The surface in question is a patch of strands and loops on copper resistance protein C from Alteromonadaceae, greasy in the middle and edged with polar and charged side chains. A three-helix minibinder of 82 residues covers it with its first two helices.

Target: MLKRAALLTVLSLFFATSALAHTSLKTSEPEAGAMLMSSPETLTLNWGSAVNPISVKVKDASGQPVDFSFSPSSEASESFSWSLPSLKPGQYTVSWVAMGKDAHKIQGDFGFMVH

Starting binder: SNDEEARALRILYLRQALLYRAELEELREAKARGEEDVDEEIEILEDLINFIEFVIAEQPDPEDVRQARREVEEYLAALRAV

A model of the two together, with the target as the first chain:
Amino acid sequence: MLKRAALLTVLSLFFATSALAHTSLKTSEPEAGAMLMSSPETLTLNWGSAVNPISVKVKDASGQPVDFSFSPSSEASESFSWSLPSLKPGQYTVSWVAMGKDAHKIQGDFGFMVH
Amino acid sequence: SNDEEARALRILYLRQALLYRAELEELREAKARGEEDVDEEIEILEDLINFIEFVIAEQPDPEDVRQARREVEEYLAALRAV
């Protein structure tokens, strides 16, 4: 019992440290909840520390994907940008998944509107 | 040193990839049983694993792979015994 508890504690320290290395999306352009008067030319995501984006998706109000050239980069950074195609007026949702420096998954989403 | 830190990070990445593979297997089994709403998480795990393996594939040290595998197998076995 004590030996198993000690083993679990050691293994948990190996795998559970990601909660202390808090990394979240700091800012974005478009900003979360932005109401834009024209189609944004780029999507920029800024995190509080260096990450590797694994998946970034943009969907319109109907849930249809917006096609843009996302590919993962082997180098971590606090900031990444992608060119966007012309967006029709409407509501959009950005969903992202990134890997922190300890290989833990972080993810989030936000919306913006084009008028 | 930077070399020692880089090796430690690779081992951590290898461990995390093995854990994601175990989770992915569980989700695939759940999908086979008919559980809904697992496709997106499956895709995310596949992308994470592929990325980790891409980043470390050109420099795998067999000793690091064996160490990561031992650590993960011990961890999963301990969870199963509890």

Nothing here is measured in a lab: structures and outcomes alike are computed. Each step makes a few mutations in the binder and compares the variant with the incumbent, the best design so far.

## Step 1: Methionine at 51

What happens with Leu19Gln, Phe51Met and Glu74Trp? Only Phe51, on helix 2, has steady contacts, lying against target Asn52, Ile54, Pro72, Ser74 and Met99.

Result: Predicted binding is about the same, and the incumbent stays. Met51 keeps those partners and adds target Ser73, suggesting that a flexible hydrophobic chain can replace the ring. The other two positions still make no steady contact.

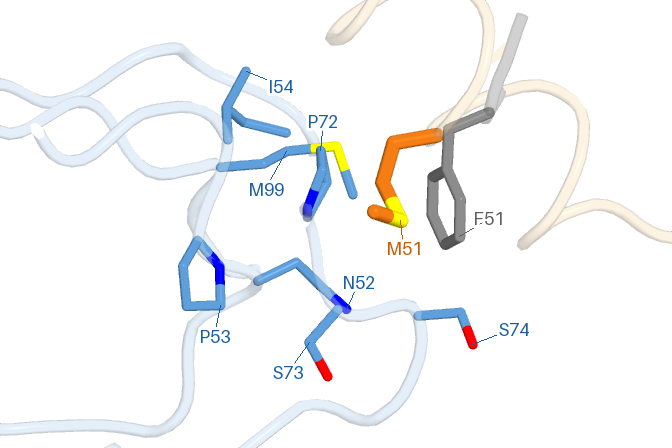
Phe51Met near target Asn52, Ile54 and Met99, with the old side chain gray, the new one orange and target residues blue. In every panel, a dashed line is a polar contact in that particular model; the description keeps to bonds found in a majority of the models.

## Step 2: Moving an arginine

How do Arg15Ser and Leu48Arg fare? Arg15 has no regular partner, while Leu48 nestles among target Ile54, Met99 and Lys105.

Result: The variant is expected to be a much weaker binder, with no reliable placement on the target. Pushing a positive charge into a greasy site beside a lysine is the likelier cause, though Ser15 may contribute.

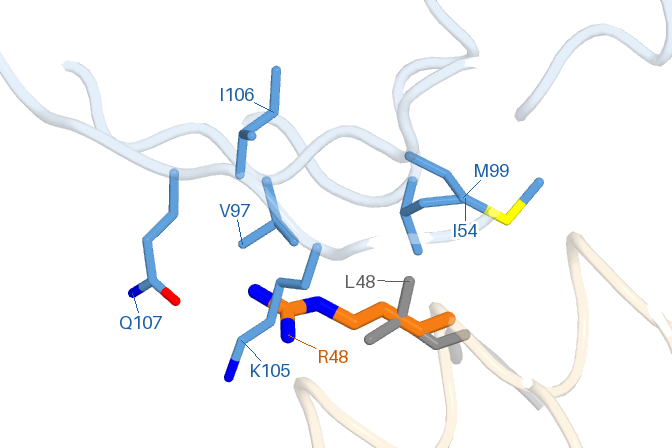
Leu48Arg with target Ile54, Val97, Met99 and Lys105.

## Step 3: The third helix

What do Tyr75Arg and Leu79Trp do? Neither original residue steadily touches the target.

Result: The prediction hardly moves, and neither mutation is kept. The binder shifts and Trp79 reaches target Leu7, apparently to little effect.

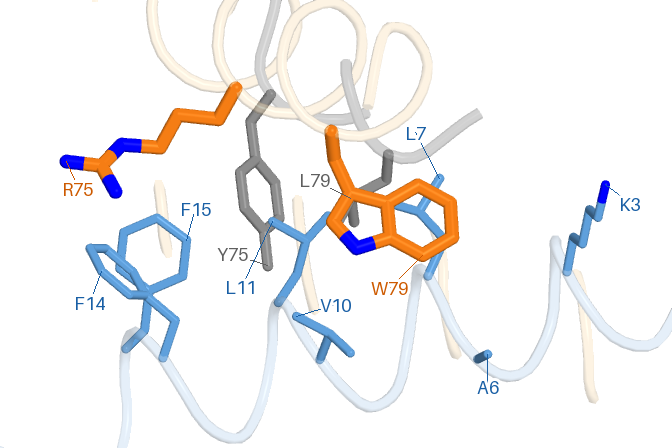
Leu79Trp and Tyr75Arg near target Leu7, Val10, Leu11 and Phe14.

## Step 4: An acid at 16

What follows from Gln16Asp and Val82Leu? Gln16, on helix 1, rests on target Ala103; Val82, at the tail, has no steady contact.

Result: The modelled interaction gets much weaker, and no dependable pose emerges. Aspartate is shorter than glutamine and brings negative charge near target Asp102, which makes it the more plausible cause.

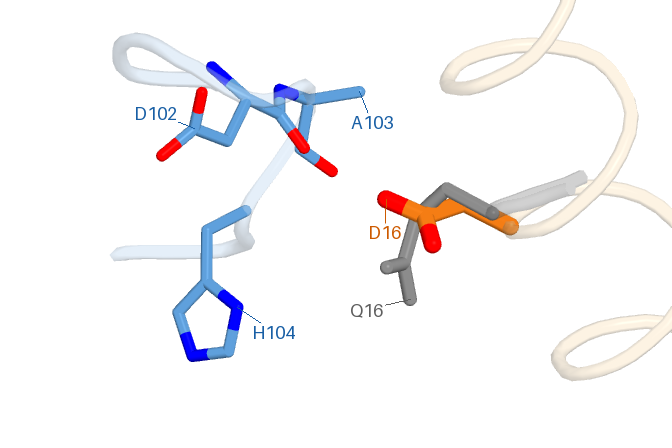
Gln16Asp beside target Asp102, Ala103 and His104.

## Step 5: Three hydrophobic swaps

How does the binder take Gln16Val, Leu19Tyr and Leu79Phe? Of the three, only Gln16 has a steady partner, target Ala103.

Result: This variant comes out far behind in the prediction, without a trustworthy pose. Valine is uncharged, so if position 16 is responsible, the shared problem may be losing glutamine's reach and amide group.

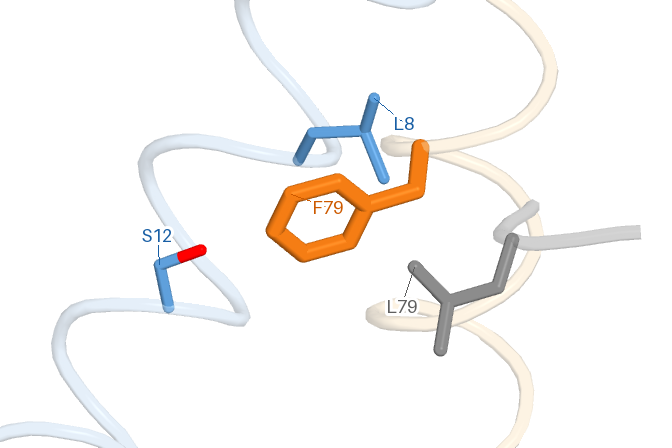
Leu79Phe with target Leu8 and Ser12.

## Step 6: One turn apart

What about Phe51Leu with Val55Lys? Phe51 spans target Asn52, Ile54, Pro72, Ser74 and Met99, while Val55 has no steady contact.

Result: Predicted binding is stronger, and this becomes the incumbent. The binder shifts: Leu51 retains target Asn52, Ser74 and Met99, Lys55 also lies against Met99, and binder Glu43 loses its salt bridge to target Lys57. The smaller leucine may let the helix settle while lysine's hydrocarbon stem helps cover Met99, but neither mutation can be credited alone.

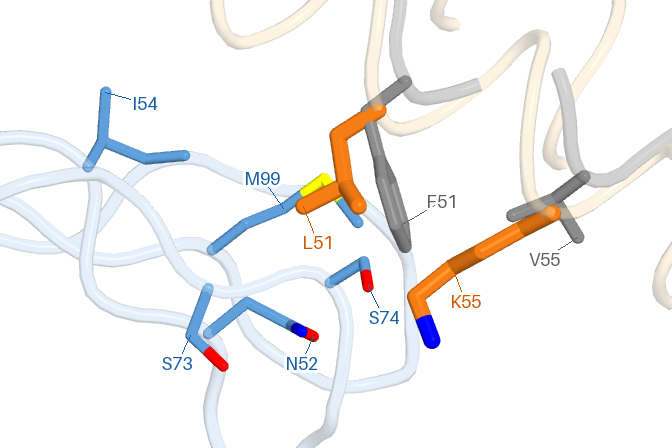
Phe51Leu and Val55Lys near target Asn52, Ile54, Ser74 and Met99.

## Step 7: Relocating a tyrosine

Where do Tyr20Asp, Leu51Tyr and Lys55Thr lead? Tyr20 hydrogen-bonds to the target backbone at Ala103 and Lys105. Leu51 touches target Asn52, Ser74 and Met99, sharing the last with Lys55.

Result: The design falls far behind in the prediction and cannot be placed with confidence. Aspartate is probably too short for tyrosine's hydrogen bonds, but all three mutations disturb contacts.

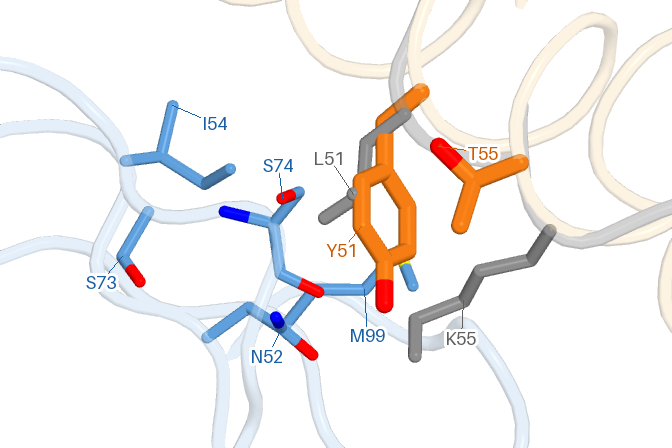
Leu51Tyr and Lys55Thr near target Asn52, Ile54, Ser74 and Met99.

## Step 8: Two rings

What comes of Leu12Tyr and Leu51Phe? Leu12 leans on target Asp102, and Leu51 on target Asn52, Ser74 and Met99.

Result: Predicted binding is much weaker. Tyr12 only grazes target Thr17 and Ala103. Phe51 regains target Ile54, but binder Lys55 leaves Met99. Salt bridges from binder Glu40 and Glu43 to target Lys59 and Lys57 do not compensate; the rings may spoil the helices' seating.

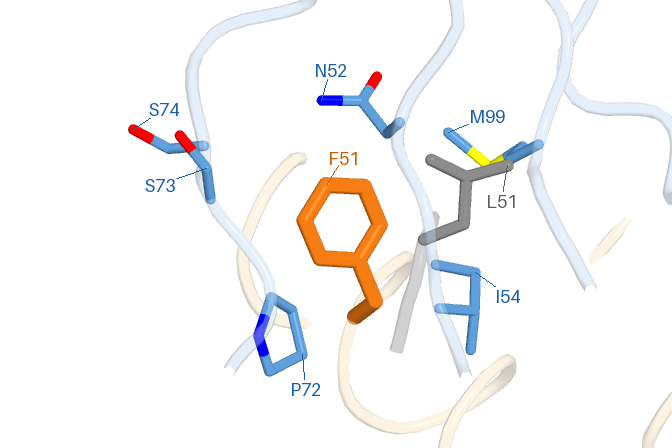
Leu51Phe with target Asn52, Ile54, Ser74 and Met99.

## Step 9: At the margins

Do Glu26Ile and Val82Met matter? Glu26 has no steady contact, and Val82 just brushes target Leu7.

Result: The modelled interaction is essentially unchanged, so the incumbent stays. Ile26 meets target Leu8, while Met82 has no lasting partner. Both positions seem peripheral.

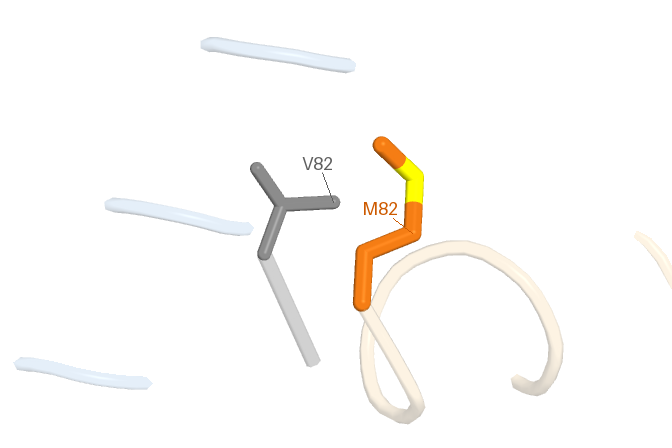
Val82Met, with no target residue close enough to draw.

## Step 10: Around target Lys105

What is the effect of Tyr20Gln, Glu41Ile and Ile44Leu? Tyr20 bonds to the target backbone at Ala103 and Lys105, Glu41 forms a salt bridge with that lysine, and Ile44 sits on target Val97.

Result: A much weaker binder is expected, and its position is uncertain. Isoleucine cannot form the salt bridge, and glutamine lacks tyrosine's rigid reach; either loss could matter.

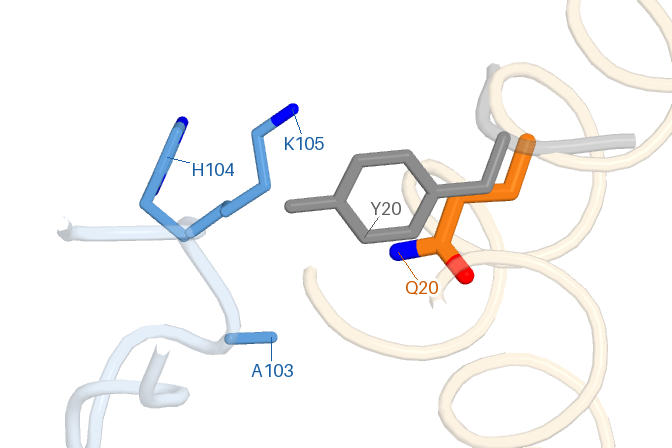
Tyr20Gln beside target Ala103, His104 and Lys105.

## Step 11: Three polar swaps

How do Gln16Lys, Leu51Gln and Leu79Asp play out? In the incumbent, Gln16 touches target Ala103 and hydrogen-bonds to His104. Leu51 meets target Asn52, Ser74 and Met99, and Leu79 meets target Leu7.

Result: Predicted binding is far weaker, with no credible pose. Two hydrophobic contact residues turn polar and the amide at 16 disappears, so the damage may be shared.

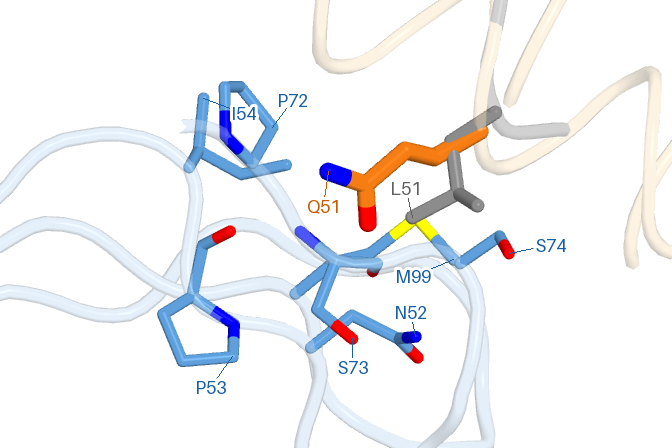
Leu51Gln among target Asn52, Ile54, Ser74 and Met99.

## Step 12: Tyrosine with valine

What if Leu12Tyr is paired with Leu51Val? The leucines touch target Asp102 and target Asn52, Ser74 and Met99, respectively.

Result: The pair comes out behind in the prediction. Tyr12 hydrogen-bonds to the backbone of target Asp102, and Val51 trades target Ser74 for Ile54. This variant differs from step 8 only at 51 and loses less, so alongside Tyr12, the small aliphatic residue suits the site better than phenylalanine.

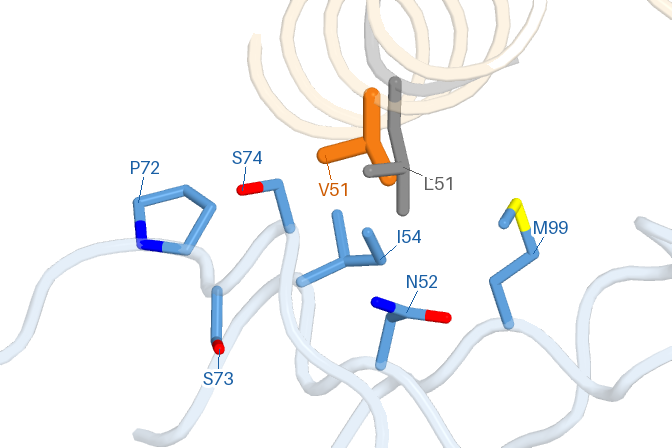
Leu51Val with target Asn52, Ile54, Ser74 and Met99.

## Step 13: Redistributing bulk

What happens under Leu9Tyr, Tyr20Leu and Phe54Ala? Leu9 skims target Lys101, Tyr20 bonds to the target backbone at Ala103 and Lys105, and Phe54 covers target Ser74.

Result: The modelled interaction gets far weaker. The binder moves, and although Tyr9 settles against target Lys101, Leu20 and Ala54 lose steady contact. One new contact probably cannot replace anchors on both helices.

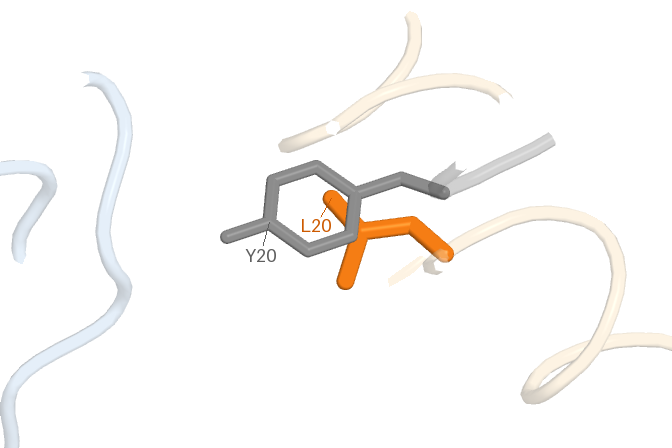
Tyr20Leu, with no target residue near enough to show.

## Step 14: Phenylalanine at 12

How do Leu12Phe, Glu26Lys and Arg80Lys compare? Only Leu12 has a steady partner, target Asp102.

Result: The variant is expected to be a weaker binder. Phe12 still touches Asp102, and neither lysine engages the target. The contacts offer no clear explanation, though every ring tried at 12 accompanies a decline.

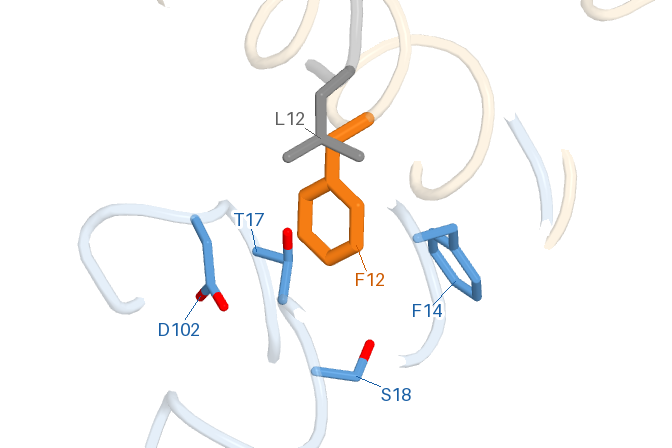
Leu12Phe near target Phe14, Thr17, Ser18 and Asp102.

## Step 15: Arginine at 44

What do Ile44Arg and Arg80Leu bring? Ile44 rests on target Val97; Arg80 has no steady contact.

Result: Predicted binding is much weaker, despite new contacts from Leu80 to target Leu7 and from binder Leu19 to target Leu11 and Phe15. Arg44 still touches Val97, but its charge may sit poorly on a hydrophobic spot near target Lys105.

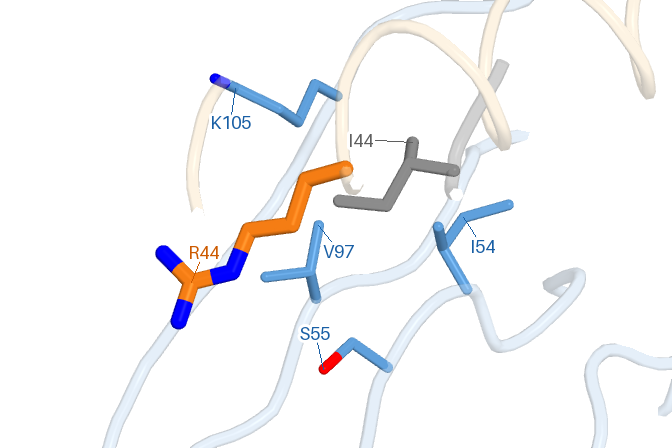
Ile44Arg with target Ile54, Ser55, Val97 and Lys105.

## Step 16: A hydroxyl and an imidazole

What results from Tyr20Phe and Leu51His? Tyr20 bonds to the target backbone at Ala103 and Lys105, while Leu51 touches target Asn52, Ser74 and Met99.

Result: This design lands far behind in the prediction. Phe20, lacking the hydroxyl, loses the backbone bonds and lies on target Met99. His51 hydrogen-bonds to target Asn52, but the binder shifts and its Phe54 and Lys55 lose their contacts. The hydroxyl may help fix the binder's position, though histidine could also displace it.

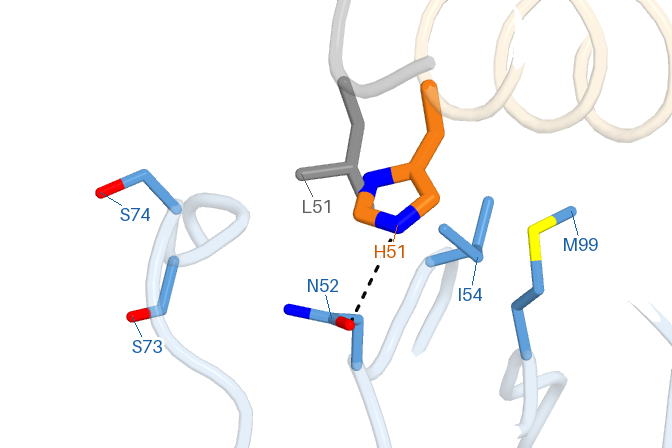
Leu51His near target Asn52, Ile54, Ser74 and Met99.

## Step 17: Branched side chains

How do Tyr20Ile and Lys55Val turn out? They replace the tyrosine bonded to the target backbone at Ala103 and Lys105, and the lysine lying on target Met99.

Result: The modelled interaction gets much weaker, and no reliable pose is found. Isoleucine's side chain cannot hydrogen-bond, and valine may be too short to reach Met99.

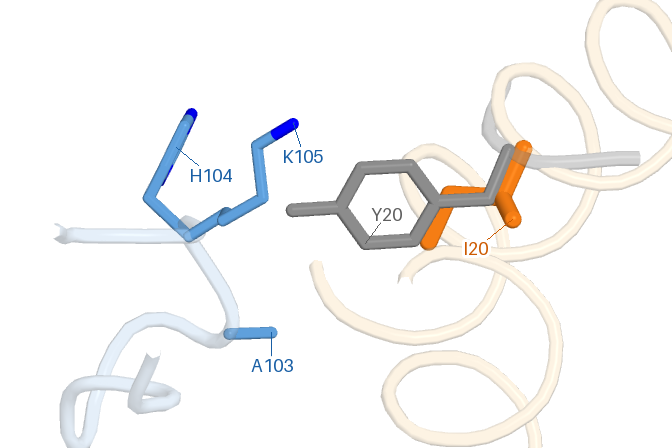
Tyr20Ile beside target Ala103, His104 and Lys105.

## Step 18: Glutamate at 12

What do Leu12Glu, Leu27Ala and Ile56Leu do together? Leu12 touches target Asp102; the other two have no steady contact.

Result: The variant comes out ahead in the prediction and becomes the incumbent. Glu12 stays against Asp102, while Ala27 and Leu56 remain off the interface. Binder Tyr20 now also presses on target Lys105, and binder Leu79 on target Val10. Two neighbouring acids do not explain a gain; subtle repacking of the binder might.

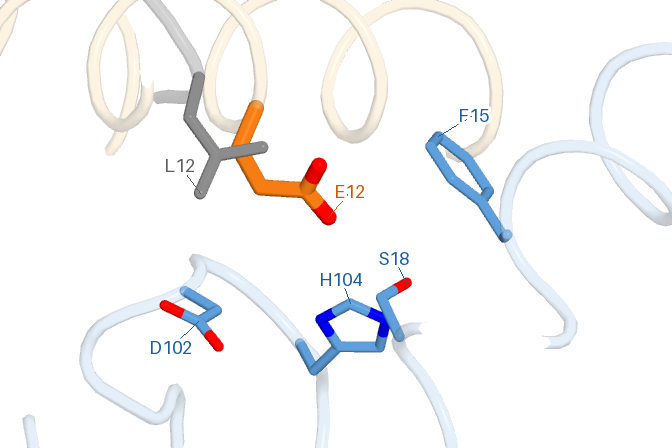
Leu12Glu near target Phe15, Ser18, Asp102 and His104.

## What this target wants

The best design overall, from step 18, is expected to be a much stronger binder than the start, and its modelled interface is confident. It carries Leu12Glu, Leu27Ala, Phe51Leu, Val55Lys and Ile56Leu.

Final binder: SNDEEARALRIEYLRQALLYRAELEEAREAKARGEEDVDEEIEILEDLINLIEFKLAEQPDPEDVRQARREVEEYLAALRAV

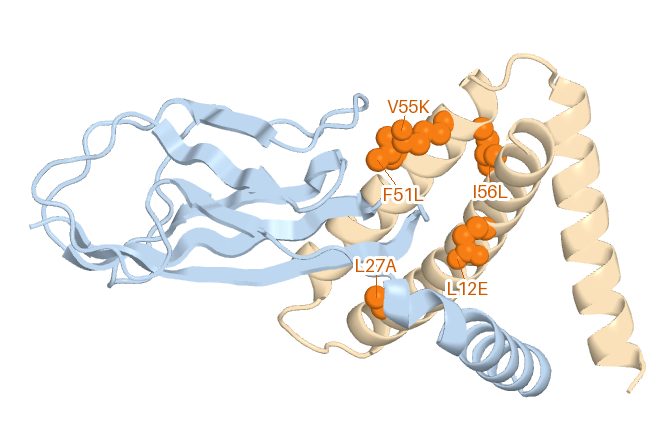
The final complex, with the target pale blue, the binder pale orange and side chains that differ from the start as orange spheres.

Because mutations always come in groups, these preferences are inferences. On helix 1, the predictions favor Tyr20, bonded to the target backbone at Ala103 and Lys105, and Gln16, bonded to target His104. Every variant replacing either falls far behind. Binder Tyr13 adds a backbone bond to target Lys101.

On helix 2, they favor aliphatic side chains at 44, 48, 51 and 52 over target Ile54, Val97 and Met99. Leucine at 51 works well with a long lysine at 55, while Phe54 covers target Ser74.

At the rim, binder Glu25 and Glu40 pair with target Arg4 and Lys57, and binder Arg15, Leu19, Tyr75 and Leu79 lie along the target's N-terminal helix. Extra rim contacts alone bring no evident predicted gain. The predictions argue against arginine at 44 or 48, polar side chains at 51 and aromatic rings at 12.